The target is acyl carrier protein from Paludisphaera: MIQSKTAANDFDGAMSAVSELIRTVSEKARTKVITPGTLLLEDLALDSLDMVRVVMLIEDRYGVSLDLDVVAEMKSVDDVARSLVQQSRSAA

The starting binder is a nanobody, numbered sequentially along its chain: EVQLVESGGGLVQAGGSLRLSCAASGSTVGTYLVGWYRQAPGKQRVVVASIYGNGRISYSNSVKGRFTISRDNAKNTVYLQMNSLKPEDTAVYYCWLLRSVDDLYWGQGTQVTVSS

Co-folded model of the target and the binder:
Amino acid sequence: MIQSKTAANDFDGAMSAVSELIRTVSEKARTKVITPGTLLLEDLALDSLDMVRVVMLIEDRYGVSLDLDVVAEMKSVDDVARSLVQQSRSAA
Amino acid sequence: EVQLVESGGGLVQAGGSLRLSCAASGSTVGTYLVGWYRQAPGKQRVVVASIYGNGRISYSNSVKGRFTISRDNAKNTVYLQMNSLKPEDTAVYYCWLLRSVDDLYWGQGTQVTVSS
């Protein structure tokens, strides 16, 4: 059953998905409460290159494509979740 | 051992062009996610261009329309053609290769300096 893509179609689902994938990539993130306002660089030590790894996991799991222009402008976990929602709706 | 060696940087006037090269050994560039990032002193690393294994290409908004990423699988080399260069493009440029989430490589970097 291919149901995993629908879990990222709304913001709450996308936040949960993104938080799980960030914790896969970042040891620092595993001990933190992740909220939409959590800052990728300042709070989680993730810069644009680290986010390429997170993007790889997102694309593999959800069958979507995230553009580097979105990655380059991301500051908070909220930015990542909104991008996933947008791309999931476009791919659906 | 995977090695990436960047070259082609230098000093150029605003509006000018440079072509960067990234020679890879120990891994092919043709099947993995590869790209370029740049870093100015005291700034974070910023990914500017990438090519996916399937050939899809993406650019940051700051370079879109001015930079072109390409690869030559026969030479196992990745390129970045940089046109219409601006002083804010001044940075060390690194190519990178991502084989899996934990298998990320980059080279020593090549300096690009754009004077006004």
């Amino acid at each position: 059953m291919i149901q995993s893509k629908t879990a990222a179609n709304d913001f709450d689902g996308a936040m949960s998905a993104v938080s799980e994938l960030i914790r896969t990539v970042s040891e620092k993130a595993r001990t933190k409460v992740i909220t939409p306002g959590t800052l990728l660089l300042e709070d989680l030590a993730l810069d644009s290159l680290d986010m390429v790894r997170v993007v790889m996991l997102i694309e593999d799991r959800y069958g979507v494509s995230l553009d580097l222009d979105v990655v380059a402008e991301m500051k908070s976990v909220d930015d990542v979740a909104r991008s996933l929602v947008q791309q999931s709706r476009s791919a659906a | 051992e995977v090695q990436l060696v960047e070259s082609g940087g230098g000093l150029v006037q605003a509006g000018g062009s440079l072509r960067l090269s990234c020679a890879a050994s120990g891994s092919t560039v043709g099947t993995y996610l590869v790209g370029w990032y740049r870093q100015a002193p005291g700034k974070q690393r910023v990914v500017v261009a990438s090519i996916y294994g399937n050939g899809r290409i993406s650019y940051s908004n700051s370079v879109k329309g001015r930079f072109t990423i390409s690869r030559d699988n026969a030479k196992n080399t990745v390129y970045l053609q940089m046109n219409s260069l601006k002083p804010e493009d001044t940075a060390v440029y690194y190519c990178w290769l991502l084989r899996s989430v934990d298998d990320l490589y980059w080279g020593q970097g090549t300096q690009v300096t754009v004077s006004s």

All structures here are computed models of the complex, and all outcomes are predictions drawn from them, not measurements.

The first mutant changes the binder's tryptophan 96 to methionine, and it is a far poorer predicted binder. Trp96, in CDR3, rests against the target's Leu49 and Val52, whereas the methionine version cannot be placed on the target with any certainty. A thin, flexible chain probably cannot replace the broad ring on this hydrophobic patch. The starting design remains the parent sequence, which is replaced only when a mutant beats it.

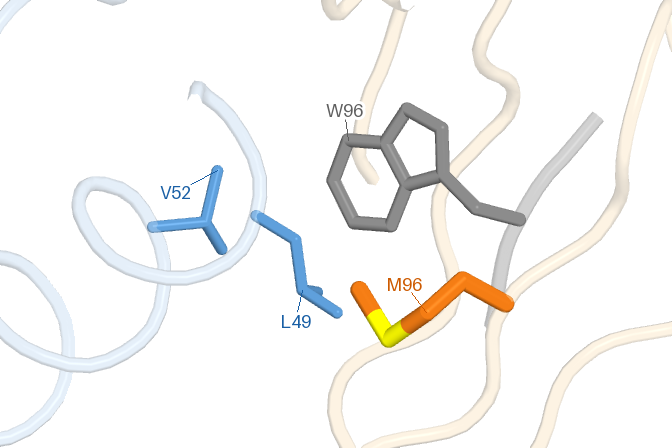
Tryptophan 96 to methionine near target Leu49 and Val52, with the old side chain in gray, the new one in orange and target residues in blue. Here and below, any dashes link polar atoms that lie close in one sampled model; the description keeps to bonds found in a majority of the models.

Changing tyrosine 52 to aspartate in CDR2 makes little difference in silico. The tyrosine lies against the target's Glu59 and hydrogen bonds to it, while the aspartate finds no lasting partner. Binder Val101 also stops packing against target Arg53. Apparently the tyrosine's contacts are worth little.

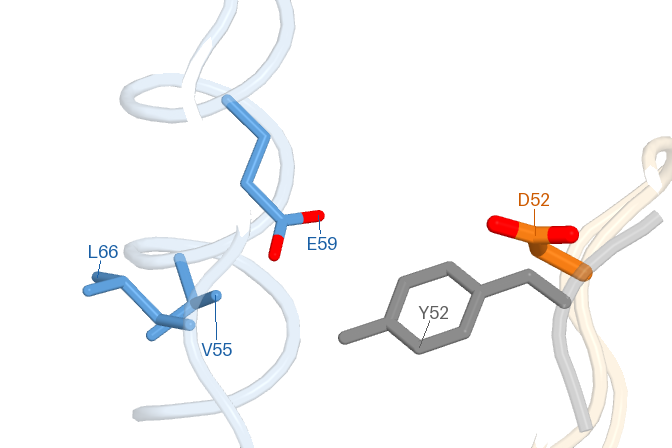
Tyrosine 52 to aspartate, with target Val55, Glu59 and Leu66.

Tyrosine 59 to arginine, also in CDR2, leaves predicted binding about where it was. The tyrosine only grazes the target's Asp69, and the arginine hydrogen bonds to that residue through its own backbone. This bond makes no use of the new positive charge, which may be why no benefit shows.

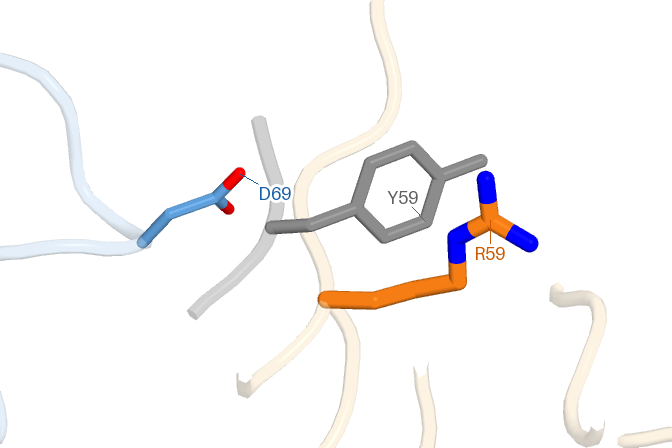
Tyrosine 59 to arginine beside target Asp69.

With aspartate 102 changed to serine in CDR3, the mutant is level with the parent sequence in silico. A salt bridge to the target's Arg53 dwindles to a faint contact, and binder Val101 no longer packs against that arginine. The bridge seems dispensable, at least with a small polar residue in its place.

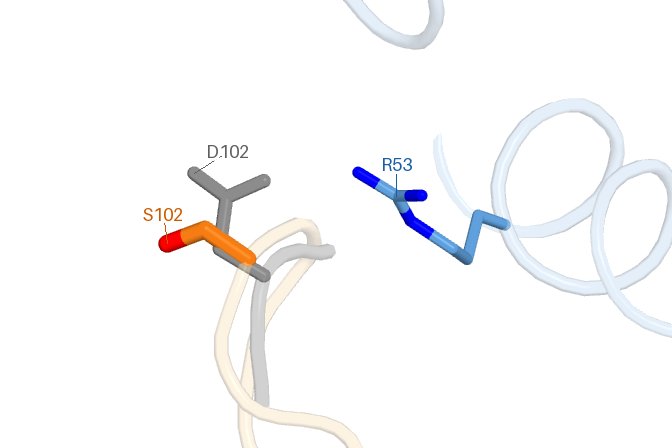
Aspartate 102 to serine beside target Arg53.

Leucine 104 to glutamine is expected to hurt badly. This CDR3 leucine sits against the target's Leu49, and with glutamine the model finds no reliable binding arrangement. The binder's Tyr37, Arg45 and Trp96 also gather around Leu49, so the polar amide probably disrupts a tightly shared nonpolar contact.

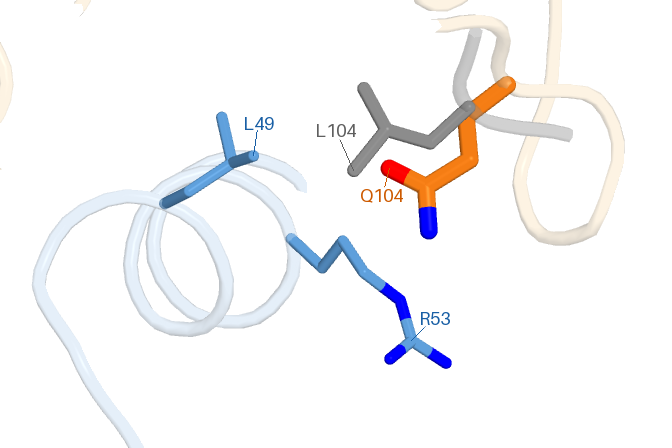
Leucine 104 to glutamine, overlaid on the earlier design's pose, with target Leu49 and Arg53.

Changing arginine 56 to threonine in CDR2 gives a poorer predicted binder. The arginine only brushes the target's Ser65 and Leu66, while the threonine settles against target Leu68. Elsewhere, binder Leu33 gains contact with target Val52, and binder Asn61 with target Glu73. These gains do not explain the decline.

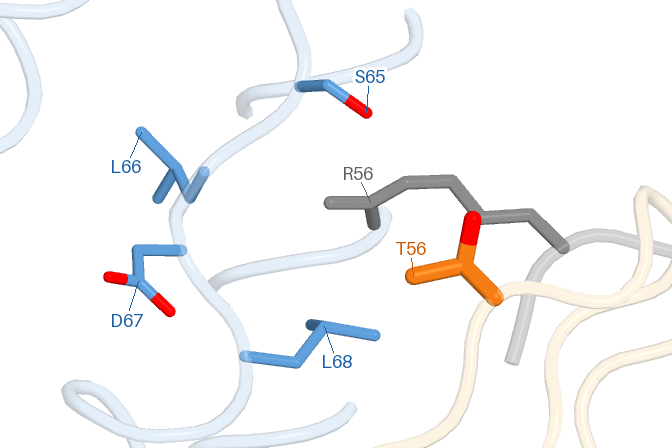
Arginine 56 to threonine, with target Ser65, Leu66, Asp67 and Leu68.

Aspartate 102 to glutamate is predicted to be roughly neutral. Although the charge is kept, the longer CDR3 side chain gives up the salt bridge and hardly meets the target's Arg53. Packing is also lost between binder Ser58 and target Leu68, and between binder Val101 and Arg53. As with serine, a polar replacement is tolerated.

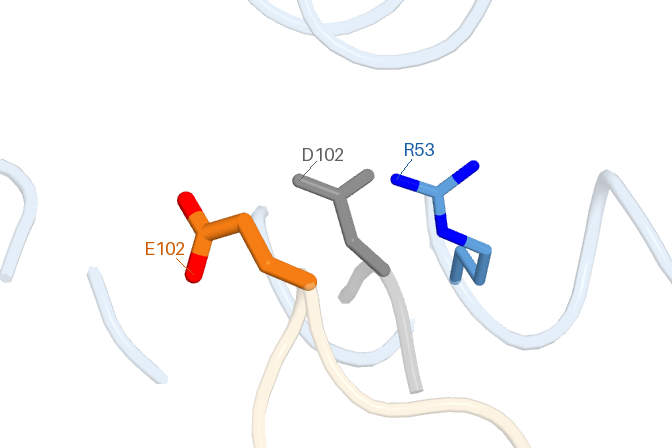
Aspartate 102 to glutamate beside target Arg53.

Serine 100 to asparagine, in CDR3, neither helps nor hurts in silico. Both side chains merely skim the target's Met56, so exchanging these small polar residues alters little at the interface.

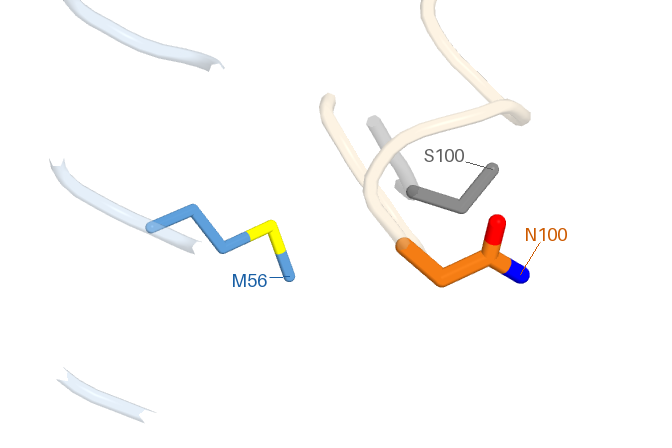
Serine 100 to asparagine beside target Met56.

Changing tyrosine 52 to lysine makes a better predicted binder. In place of the tyrosine's hydrogen bond and packing, this CDR2 position now forms a salt bridge with the target's Glu59. Since tyrosine and aspartate fare alike, the gain probably comes from offering that carboxylate a positive partner. Lys52 becomes part of the parent sequence.

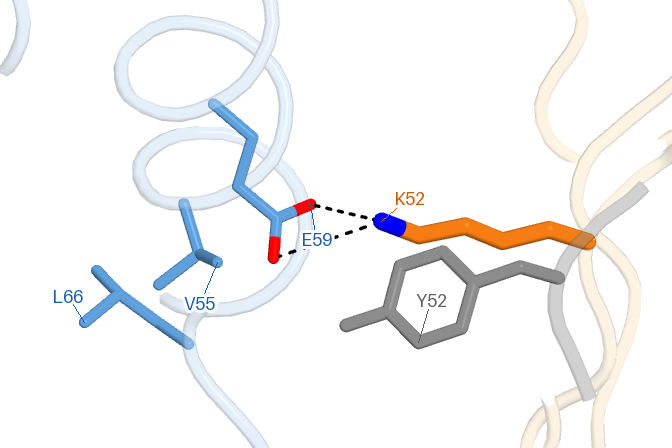
Tyrosine 52 to lysine, with target Val55, Glu59 and Leu66.

Serine 58 to arginine, in CDR2, underperforms the new parent sequence in silico. The serine lies against the target's Leu68. Arginine keeps that contact, leans on target Asp67 and hydrogen bonds to target Ser65. The added contacts do not account for the result, though a bulky residue may be hard to accommodate here.

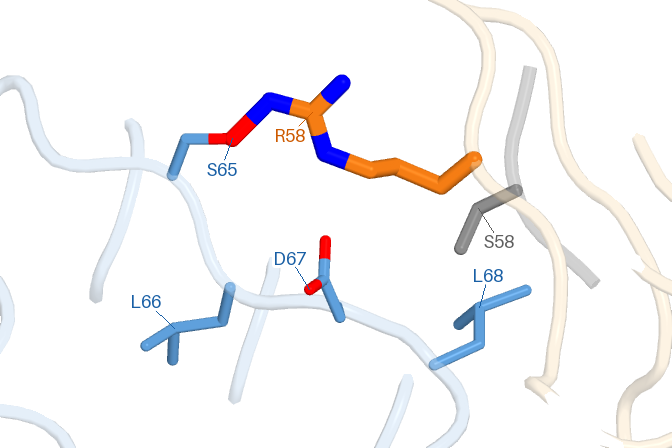
Serine 58 to arginine, with target Ser65, Leu66, Asp67 and Leu68.

Aspartate 102 to alanine is expected to hurt. The CDR3 salt bridge to the target's Arg53 disappears, and alanine makes no consistent contact of its own. Serine and glutamate lose the same bridge without penalty, so polarity may matter more than the bridge itself. That inference is tentative, because those mutants lack Lys52.

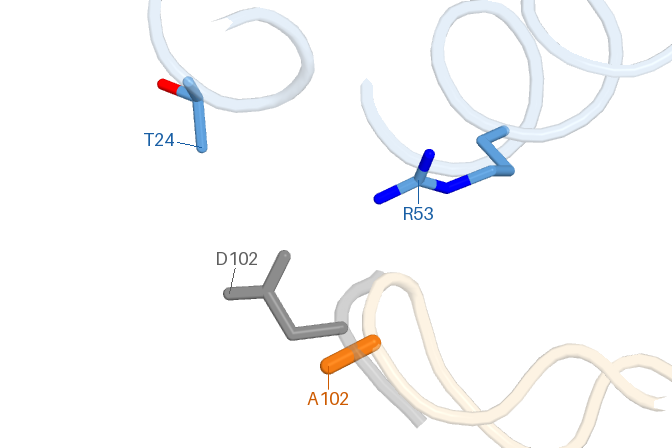
Aspartate 102 to alanine, with target Thr24 and Arg53.

The mutant with leucine 98 changed to threonine is a poorer predicted binder. In the parent sequence, this CDR3 leucine spans the target's Arg53 and Met56, but threonine reaches only Met56. Arg53 also loses its hydrogen bond to the backbone of binder Val101 and its salt bridge with binder Asp102. New contacts, from binder Tyr32 to Met56 and from binder Lys52 to target Ser65, do not compensate. The leucine may help seat the surrounding loop.

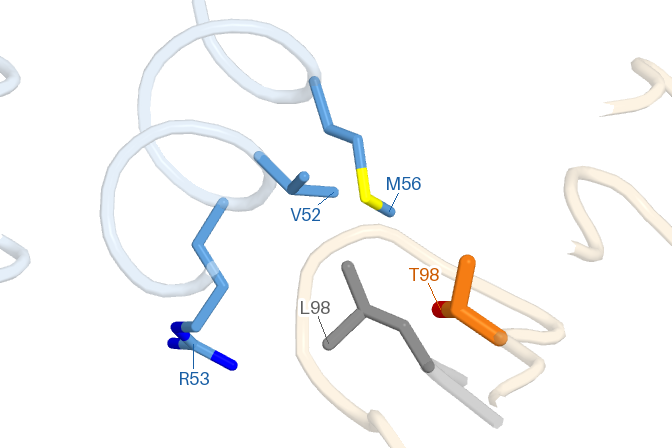
Leucine 98 to threonine, with target Val52, Arg53 and Met56.

Leucine 98 to glutamine underperforms by a wide margin in silico. Again the contact with target Met56 survives and the one with Arg53 goes. This time binder Trp96 also comes away from target Val52, and binder Leu104 from target Leu49. Both polar replacements disturb other CDR3 contacts, which suggests that leucine's nonpolar bulk supports its neighbors.

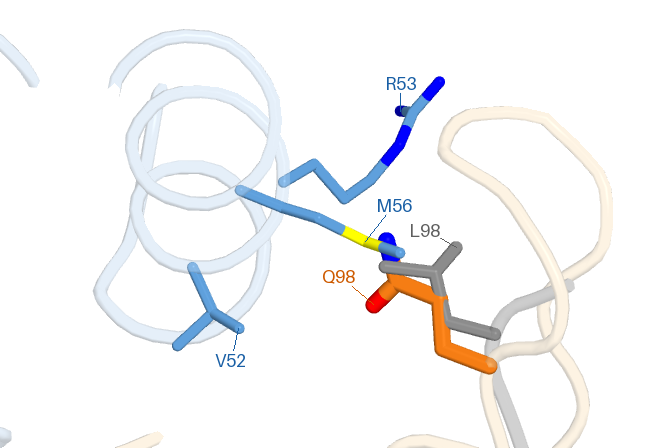
Leucine 98 to glutamine, with target Val52, Arg53 and Met56.

Serine 58 to glycine is expected to help. The position itself now makes only glancing contact with the target's Leu68 and Asp69, but the CDR2 contacts around it shift. Binder Lys52 gains a hydrogen bond to target Ser65 and packing against Leu68, and the backbone of binder Tyr59 bonds to Asp69. In exchange, binder Val47 leaves Leu68, and binder Arg56 loses a salt bridge with target Asp67. Removing the side chain plausibly gives the neighbors room to fit better. Gly58 joins Lys52 in the parent sequence.

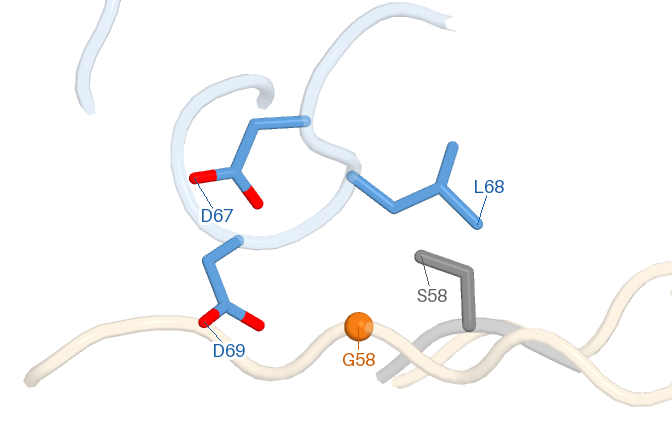
Serine 58 to glycine, with target Asp67, Leu68 and Asp69.

Changing lysine 52 to asparagine yields a poorer predicted binder. The lysine forms a salt bridge with target Glu59, hydrogen bonds to Ser65 and lies against Leu68, and asparagine holds none of these. Among other shifts, binder Leu98 loses target Val52, while binder Arg56 recovers its bridge to target Asp67. The result fits the idea that position 52 benefits from length and positive charge.

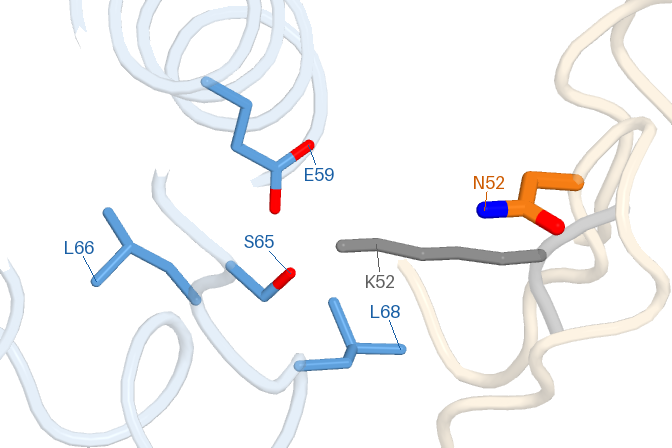
Lysine 52 to asparagine, with target Glu59, Ser65, Leu66 and Leu68.

Isoleucine 57 to phenylalanine, in CDR2, performs much like the parent sequence in silico. Either residue is only marginally in touch with the target's Leu68 and Asp69, so the aromatic ring appears to find no useful surface.

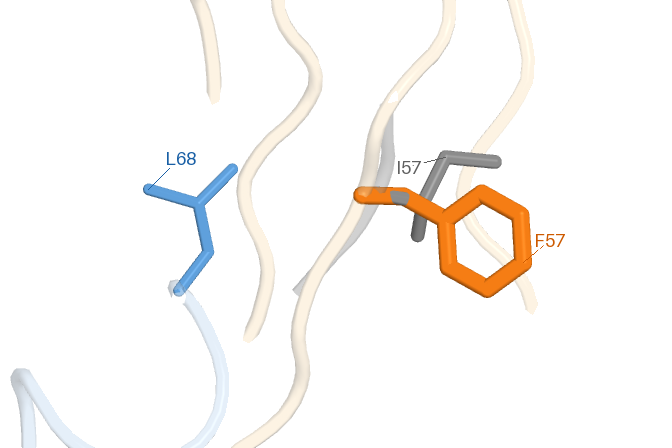
Isoleucine 57 to phenylalanine beside target Leu68.

Glycine 58 to valine produces a much poorer predicted binder. Valine packs directly against the target's Leu68, which glycine scarcely reaches. However, binder Lys52 loses its contacts with target Ser65 and Leu68, and the backbone of binder Tyr59 loses its bond to target Asp69. Taken with serine and arginine, this suggests that side chains at 58 get in the way, perhaps especially one that branches close to the backbone.

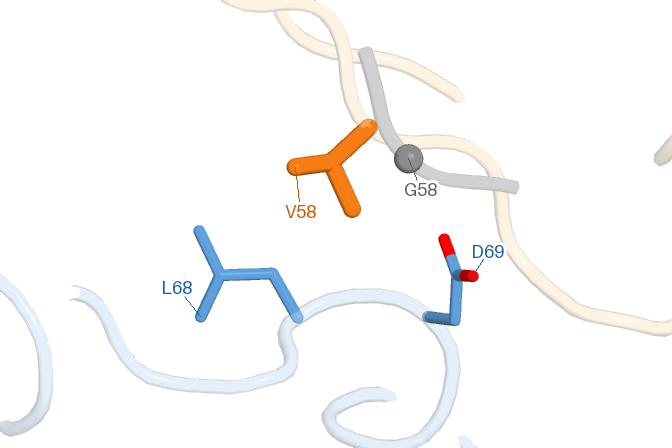
Glycine 58 to valine, with target Leu68 and Asp69.

Leucine 33 to arginine, in CDR1, outperforms the parent sequence in silico. The leucine only brushes the target's Val52 and Leu68, whereas arginine lies along target Met56 and forms salt bridges with Glu59 and Asp60. That chemistry seems well matched, with a hydrocarbon stem for the methionine and a positive tip for the acids.

Other contacts rearrange as well. Binder Val47 takes over from Lys52 against target Leu68, binder Arg56 bridges to target Asp67 again, and binder Tyr59 now pairs backbone to backbone with target Asp69. Binder Asn61 loses a backbone hydrogen bond to target Glu73. Arg33 is carried forward.

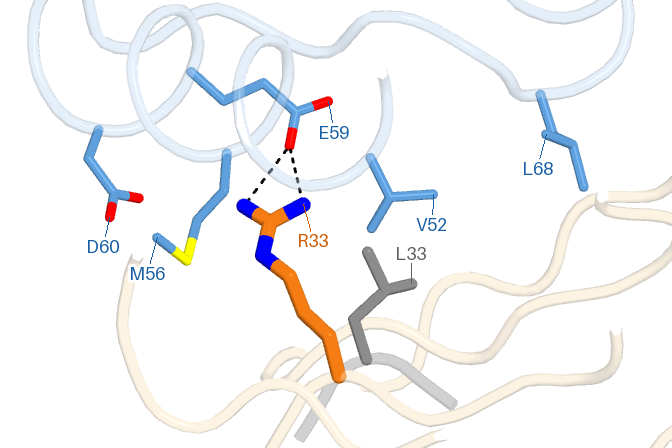
Leucine 33 to arginine, with target Val52, Met56, Glu59, Asp60 and Leu68.

Tyrosine 59 to isoleucine is expected to hurt. The backbone pairing between this CDR2 residue and the target's Asp69 is lost, leaving only slight contact with target Leu68 and Asp69. Arginine, tolerated here in an earlier parent sequence, does make a backbone bond, so the branched isoleucine may hold the main chain in a less suitable position.

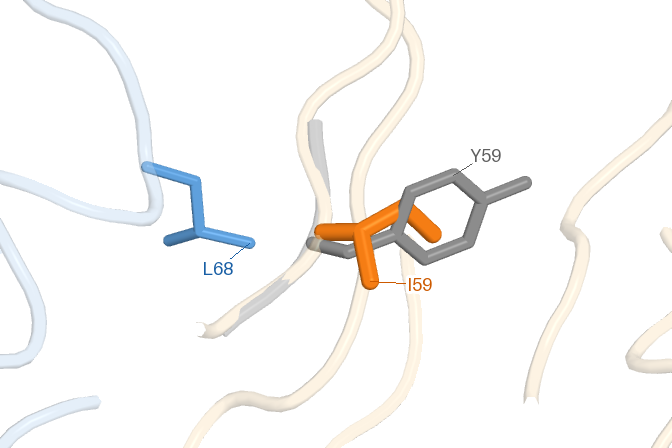
Tyrosine 59 to isoleucine beside target Leu68.

The best design overall combines leucine 33 to arginine, tyrosine 52 to lysine and serine 58 to glycine. It is a far better predicted binder than the starting nanobody, and its interface is modeled with confidence.

Its sequence is: EVQLVESGGGLVQAGGSLRLSCAASGSTVGTYRVGWYRQAPGKQRVVVASIKGNGRIGYSNSVKGRFTISRDNAKNTVYLQMNSLKPEDTAVYYCWLLRSVDDLYWGQGTQVTVSS

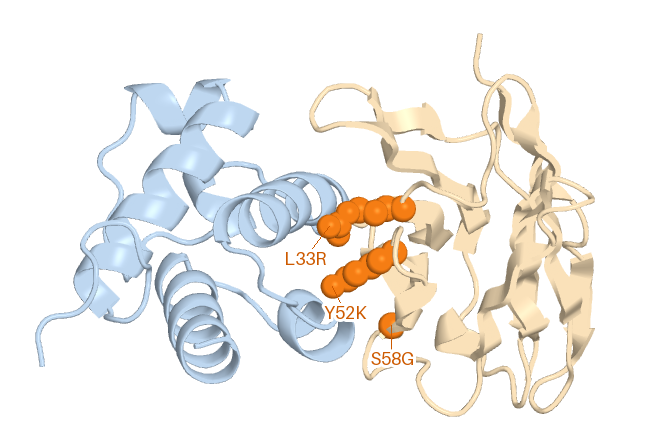
The whole final complex, with the target in pale blue, the binder in pale orange and the changed positions 33, 52 and 58 as orange spheres.

Against this target, the predictions favor large hydrophobic side chains over the helical surface formed by Leu49, Val52 and Met56. The binder's Trp96, Leu98 and Leu104 supply them, and every replacement tried at those positions is expected to hurt. The binder's framework residues Tyr37, Val47 and Trp106 add to that cover, and its Arg45 and Lys64 form salt bridges with target acids, although no mutant tests these.

Beside that patch, the models favor long, positive side chains at binder positions 33 and 52, facing the acidic pair of target Glu59 and Asp60. Along the target's stretch from Ser65 to Asp69, they prefer a binder with arginine at 56, glycine at 58 and a residue at 59 that permits backbone hydrogen bonding. Binder position 102, near target Arg53, seems best kept polar, while 57 and 100 are indifferent to the changes tried.

The predictions argue against polar residues in the hydrophobic cluster, bulk at binder position 58 and isoleucine at 59. They also caution against judging a change by its own contacts, since a side chain can touch more of the target while costing its neighbors their hold.